Interviewer: What chemical problem does this site pose?

Designer: The target, a DinB family protein from Bacteroidota, mixes exposed hydrophobic side chains with charged ones across helices and loops. A binder has to cover the greasy parts without stranding the charges. All the structures and binding outcomes here come from computer prediction, not measurement.

Interviewer: The target sequence is: MEIQDIDNFLKYYSRIKGRTKALFEYIPEDKIEWTIKEGKFTIGDIIRHLALTERFMYLENIQLKPSLYTGCGEDFAKGYQNTINLYTELNIASNKIISELDRKSLQQKCETPGGHKITIWKLLRAMVEHEIHHRGVLYTYLALLNIKTPPIFGLSSEEVIQHSKKQ

The starting 68-residue minibinder is: MSKSEEDRIRKVLPLLIERIKNDEISKFDTSIFVRGFYKRFERLKKRNGVSEDLAKLIEELLELAKKQ

Predicted complex (target, then binder):
Amino acid sequence: MEIQDIDNFLKYYSRIKGRTKALFEYIPEDKIEWTIKEGKFTIGDIIRHLALTERFMYLENIQLKPSLYTGCGEDFAKGYQNTINLYTELNIASNKIISELDRKSLQQKCETPGGHKITIWKLLRAMVEHEIHHRGVLYTYLALLNIKTPPIFGLSSEEVIQHSKKQ
Amino acid sequence: MSKSEEDRIRKVLPLLIERIKNDEISKFDTSIFVRGFYKRFERLKKRNGVSEDLAKLIEELLELAKKQ
Repeated sequence: MEIQDIDNFLKYYSRIKGRTKALFEYIPEDKIEWTIKEGKFTIGDIIRHLALTERFMYLENIQLKPSLYTGCGEDFAKGYQNTINLYTELNIASNKIISELDRKSLQQKCETPGGHKITIWKLLRAMVEHEIHHRGVLYTYLALLNIKTPPIFGLSSEEVIQHSKKQ
Repeated sequence: MSKSEEDRIRKVLPLLIERIKNDEISKFDTSIFVRGFYKRFERLKKRNGVSEDLAKLIEELLELAKKQ
């Protein structure tokens, strides 16, 4: 599905991000650095990863600039509140960049860190898929911590996670 | 992640500095990098020492951030 309208895309994507933000209140503050297994992303890493890749990888590449993404560890935001603030502040900055995109640039190609060329509207779509994928992982982590969460679109967390993992 | 976050910092830091000098990076974005890079730099310094070149780049980033 081609993206042709920046304003409509931004409204759509903001609703997607809103569903991710809705999970934050269910994360216990002392579990922000919890992970399923040592060496895997923690809950905080996932949240920072979403915000930092959005702002410094996807949107840099979409603006025809090389990625500035360097990682998503606690050094960028330590603790629950700082992690949530980082996500929120970077989302505001990212939304501003998206809102200023030229409609004509959607058909242009940009380059990703692996040297792959991709049409900008396709990279915007990949960015949304990335958000959804990682939200599914967050649902899995919260389920493993035995925390009840709201369903997405009337779907269970397990259904969202299953679809996210297949990609 | 990549093989090493340290290798990624070495690749990105000169690029970031150049873009800040050209007024292409906002004060807010610079602050994110200062926070993330400074703590990693301190751990590198403590664990194994750091090259003079990396230390100079970090100091340059910090000075540029102050001037914004």

If Phe28Ile went into the binder's second helix, would the complex be more or less stable?

Designer: Less stable, the model predicts. Phe28 rests against the target's Glu89 and Leu90, while isoleucine finds no lasting contact, probably for lack of reach. Binder Ile32 also loses target Phe76.

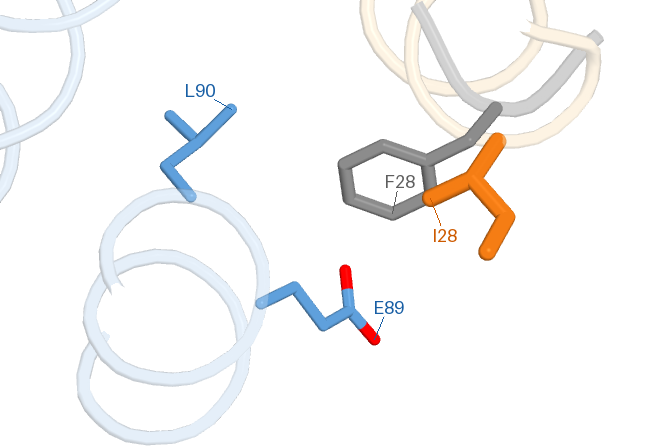
Phe28Ile near Glu89 and Leu90, with the old side chain gray, the new one orange and target residues blue. Dashes in these pictures mark polar contacts in a single prediction; only those that persist from model to model count as bonds in the text.

Interviewer: Is the interaction likely to be reinforced by Ile25Leu, in the binder's loop?

Designer: Yes, likely reinforced. Isoleucine only grazes target Leu68, whereas leucine, branching farther out, settles against it. That may outweigh binder Arg40 leaving target Phe76. This design becomes the baseline.

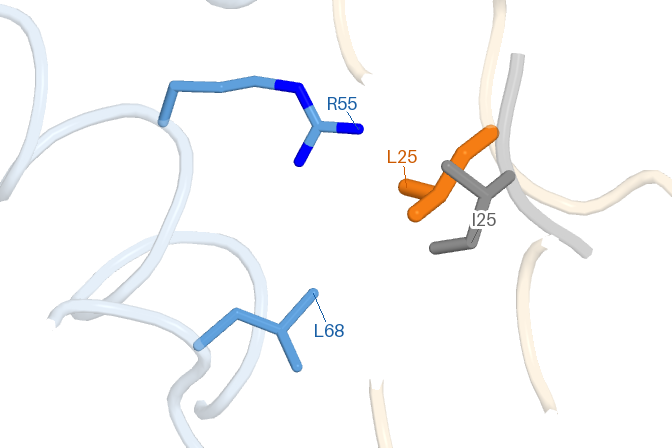
Ile25Leu, with target Arg55 and Leu68.

Interviewer: True or false: Gly36His, in the second helix, would outperform the baseline.

Designer: False, it is predicted to underperform. Histidine meets the target's Asp75 and Phe76, which glycine hardly reaches, but the binder's Phe33 and Phe37 lose target Leu68 and Thr70, respectively. The ring may crowd the interface.

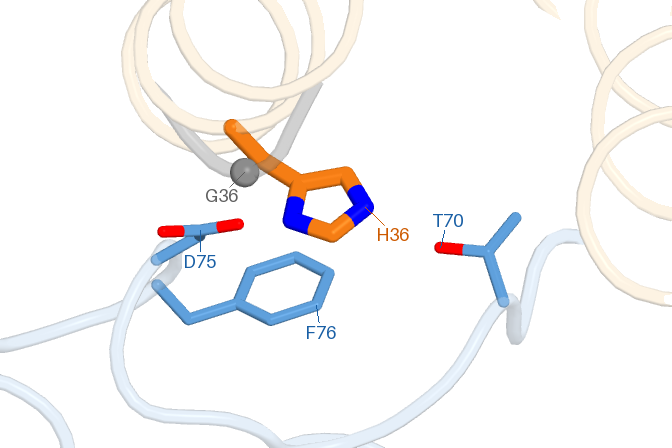
Gly36His, with target Thr70, Asp75 and Phe76.

Interviewer: Is Asp29Glu, in the same helix, worse at binding than the baseline?

Designer: No, it's predicted to be better, and we keep it. Both acids form a salt bridge with target Arg55 and lie against target Phe56, so the extra length may ease the geometry. Binder Phe28 gains target Leu86 and binder Arg40 regains Phe76, although Leu25 and Phe33 come off the target's Leu68.

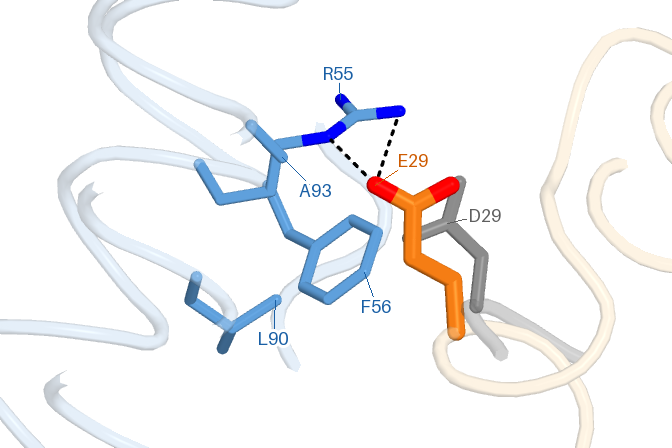
Asp29Glu, with target Arg55, Phe56, Leu90 and Ala93.

Interviewer: With Ile32Val, also in that helix, would the complex be more or less stable?

Designer: About equally stable in the prediction, so Ile32 stays. The smaller valine holds the target's Phe76 and Leu86 but gives up Leu90. Binder Phe33 recovers target Leu68, perhaps compensating.

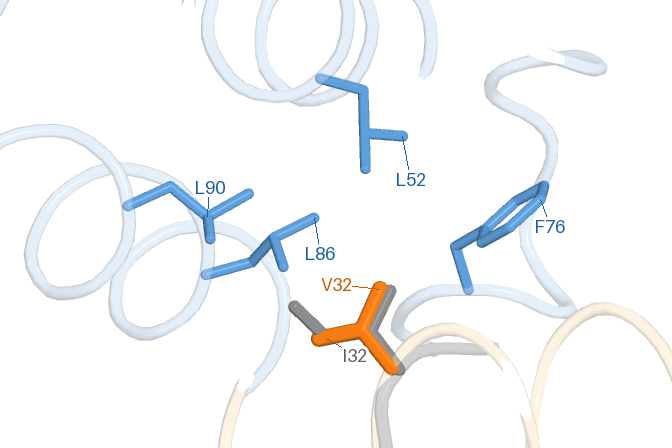
Ile32Val, with target Leu52, Phe76, Leu86 and Leu90.

Interviewer: Is Arg35Met, one turn along, likely to reinforce the interaction?

Designer: No, it likely leaves it as is. Arginine donates a hydrogen bond to the backbone of target Phe76, while methionine only brushes that residue and Asp75. The bond seems dispensable, but the baseline stands.

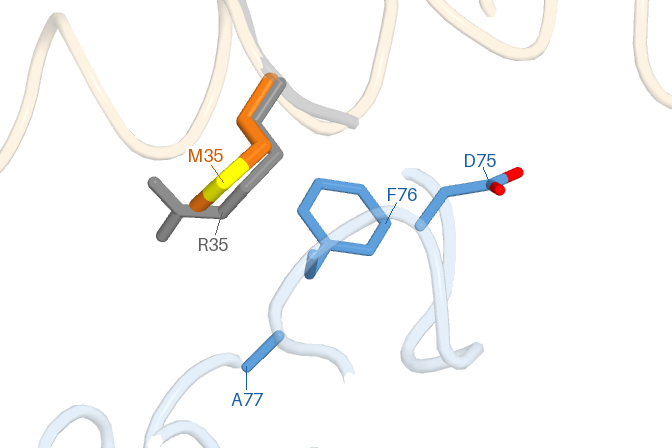
Arg35Met, with target Asp75, Phe76 and Ala77.

Interviewer: True or false: the loop change Glu24Met would beat the baseline.

Designer: False, a tie is predicted, so Glu24 remains. Its salt bridge to target Lys65 gives way to a backbone hydrogen bond with target Arg55, and the binder's Leu16 and Arg19 gain target Leu68. These shifts may cancel.

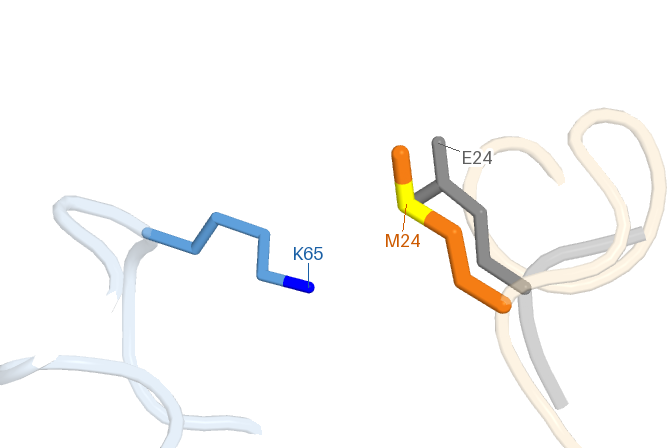
Glu24Met, with target Lys65.

Interviewer: Does Leu16Phe, in the first helix, bind worse than the baseline?

Designer: Yes, it is expected to be worse. Either side chain only skims target Leu68, so the contacts don't explain the drop.

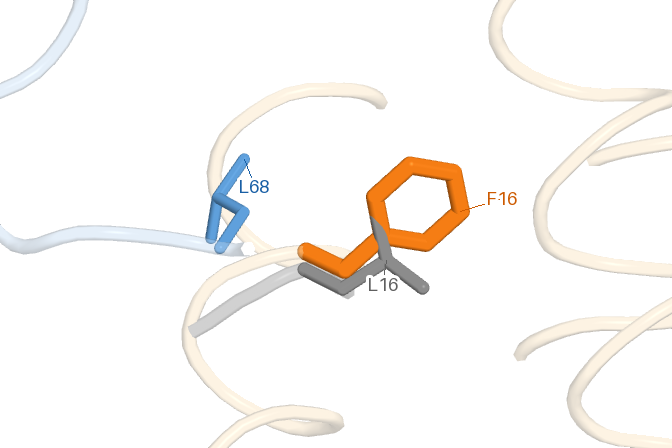
Leu16Phe, with target Leu68.

Interviewer: Would Arg35Lys make the complex more or less stable?

Designer: About equally stable, as modelled, and we don't adopt it. Lysine keeps the charge but loses the hydrogen bond to target Phe76's backbone, making only glancing contact there and at Asp75. As with methionine, the loss appears cheap.

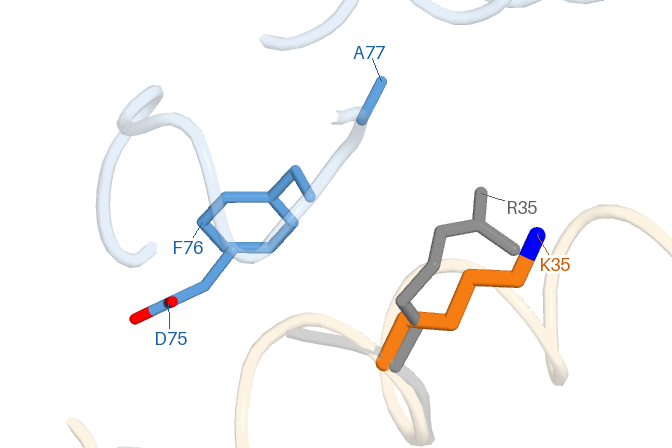
Arg35Lys, with target Asp75, Phe76 and Ala77.

Interviewer: Is Phe37Ile, in the second helix, likely to strengthen the interaction?

Designer: No, likely no difference, so Phe37 stays. The ring leans on target Thr70, which isoleucine scarcely reaches. Binder Phe33 picks up target Leu68, possibly offsetting that.

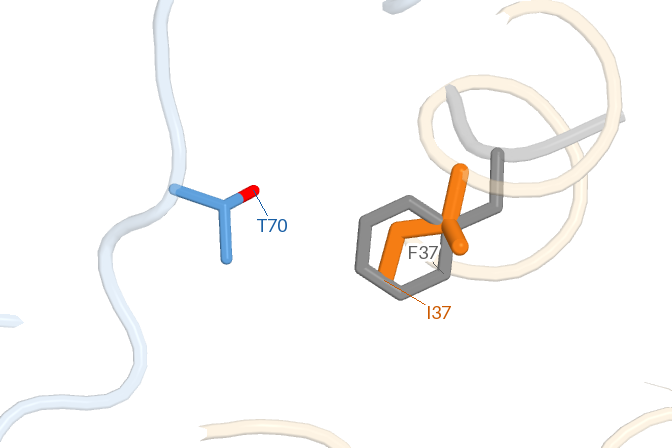
Phe37Ile, with target Thr70.

Interviewer: True or false: Glu29Asn would outperform the baseline.

Designer: False, it is predicted to underperform by a wide margin. Asparagine still meets target Phe56 but, being neutral, cannot form the salt bridge with target Arg55. Since aspartate and glutamate both make that bridge, the charge looks important.

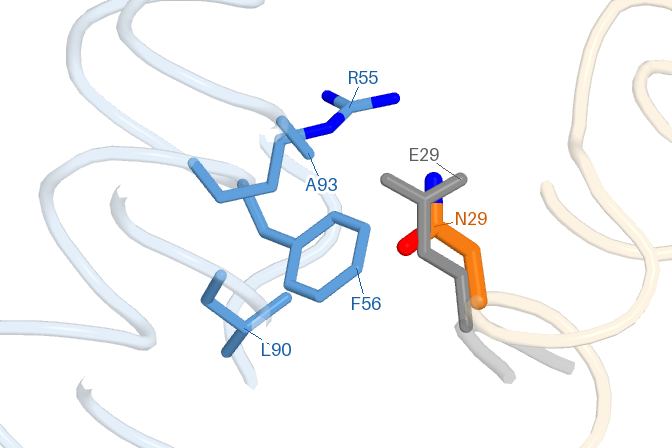
Glu29Asn, with target Arg55, Phe56, Leu90 and Ala93.

Interviewer: Is Gly36Ala a worse binder than the baseline?

Designer: No, it's computed to be better, and becomes the new baseline. The methyl group nestles against the target's Asp75 and Phe76, and binder Phe33 replaces Ile32 on Phe76. Binder Arg19 moves away from target Arg55, a like charge, and gains target Leu68 and a hydrogen bond to Pro66's backbone. Alanine plausibly fills a small gap while steadying the helix.

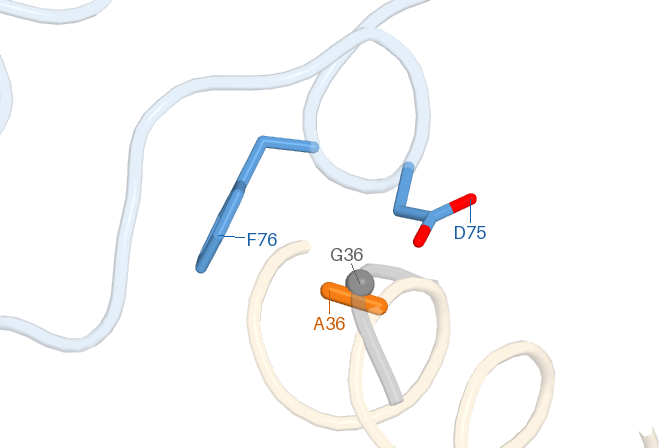
Gly36Ala, with target Asp75 and Phe76.

Interviewer: If Ala36Lys went in, would the complex be more or less stable?

Designer: Less stable, by prediction. Lysine adds a salt bridge to target Asp75 and stays against Phe76. However, binder Lys39 loses Asp75, binder Phe37 loses target Thr70, and binder Arg40 loses its hydrogen bond to Thr70's backbone. The long chain seems to displace its neighbours.

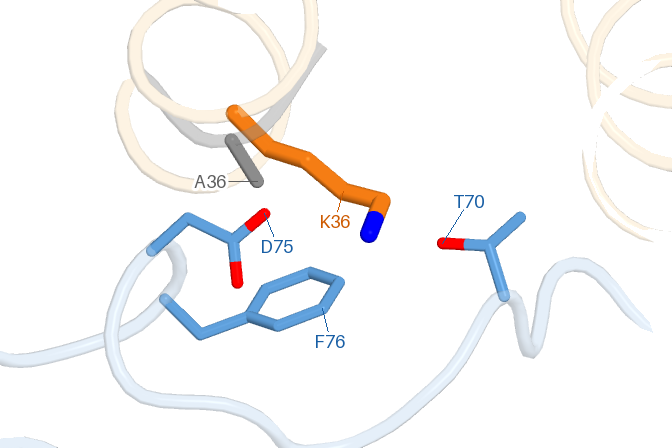
Ala36Lys, with target Thr70, Asp75 and Phe76.

Interviewer: Is the interaction likely to be reinforced by Arg19Lys, in the first helix?

Designer: No, likely left as is, so Arg19 remains. Lysine preserves the salt bridge to target Glu60 and the contact with Leu68, but drops the Pro66 hydrogen bond and sits near the target's positive Lys65. Keeping the bridge may be enough.

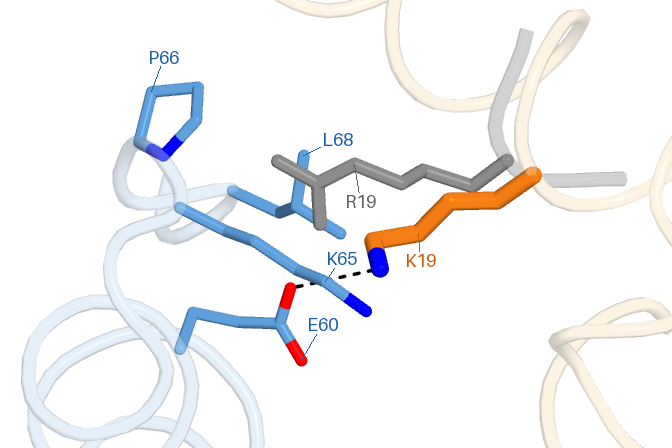
Arg19Lys, with target Glu60, Lys65, Pro66 and Leu68.

Interviewer: True or false: Arg40Lys, in the second helix, would beat the baseline.

Designer: False, the two are expected to tie, and we keep arginine. It hydrogen-bonds to target Thr70, touches Phe76 and forms a salt bridge with Asp75. Lysine retains just the bridge, while binder Ile32 gains target Phe56. A positive charge may suffice here.

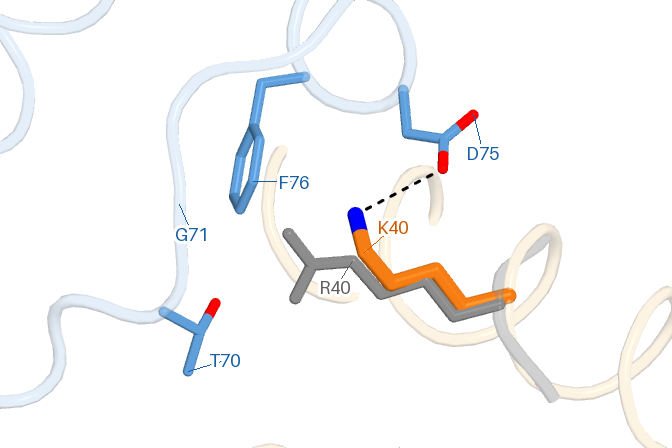
Arg40Lys, with target Thr70, Gly71, Asp75 and Phe76.

Interviewer: Is Leu15Thr, in the first helix, worse than the baseline?

Designer: No, they're comparable in the prediction, so Leu15 stays. Leucine lies against target Pro66, whereas threonine meets target Leu68, which binder Arg19 vacates. It looks like an even trade.

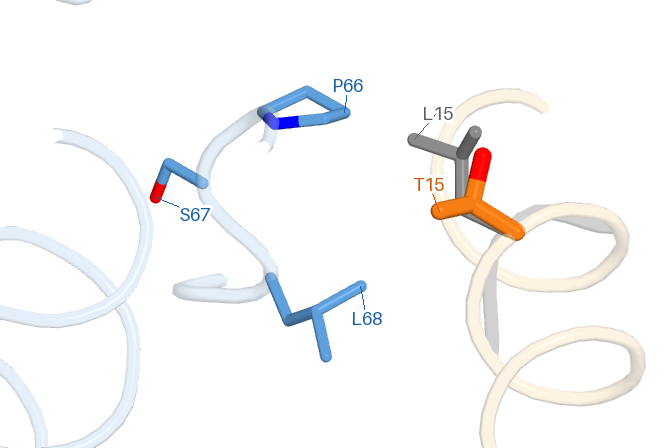
Leu15Thr, with target Pro66, Ser67 and Leu68.

Interviewer: Would Ala36Arg leave the complex more or less stable?

Designer: Much less stable, the model says. Arginine keeps alanine's contacts with the target's Asp75 and Phe76 and adds hydrogen bonds to Thr70. Yet the binder's Phe37, Lys39 and Arg40 suffer the same losses as with lysine. Histidine also costs Phe37 its contact, which suggests there is little room at position 36.

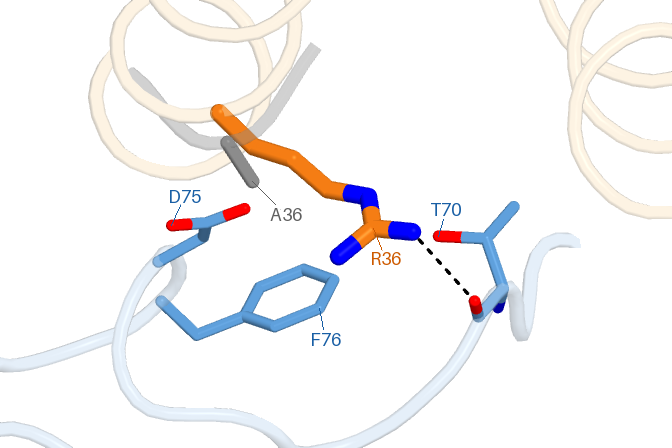
Ala36Arg, with target Thr70, Asp75 and Phe76.

Interviewer: Which design comes out best overall?

Designer: Ile25Leu + Asp29Glu + Gly36Ala, which has a confidently modelled interface and is predicted to bind far better than the start.

Its sequence is: MSKSEEDRIRKVLPLLIERIKNDELSKFETSIFVRAFYKRFERLKKRNGVSEDLAKLIEELLELAKKQ

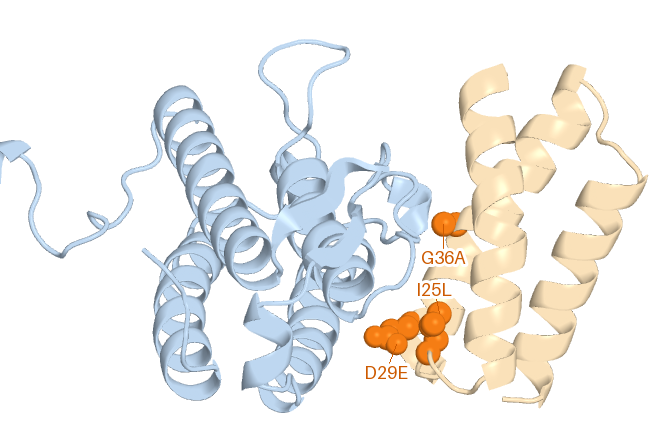
The final complex, with the target pale blue, the binder pale orange and the side chains that differ from the start as orange spheres.

Interviewer: What does this target want from a binder?

Designer: The predictions favor an acid at binder position 29, preferably glutamate, to pair with target Arg55. They favor phenylalanine over isoleucine at 28, against the target's Leu86, Glu89 and Leu90, and alanine at 36, against Asp75 and Phe76. Leucine is preferred at 25, although its contact with target Leu68 doesn't persist.

Other positions are more forgiving. Arginine or lysine serves at 19 and 40, facing the target's Glu60 and Asp75, respectively. The hydrophobic residues at 32 and 37 can shrink somewhat, and 15, 24 and 35 tolerate different chemistry.

The predictions argue against losing the charge at 29, placing phenylalanine at 16, or putting a large side chain at 36, even one that makes new salt bridges or hydrogen bonds.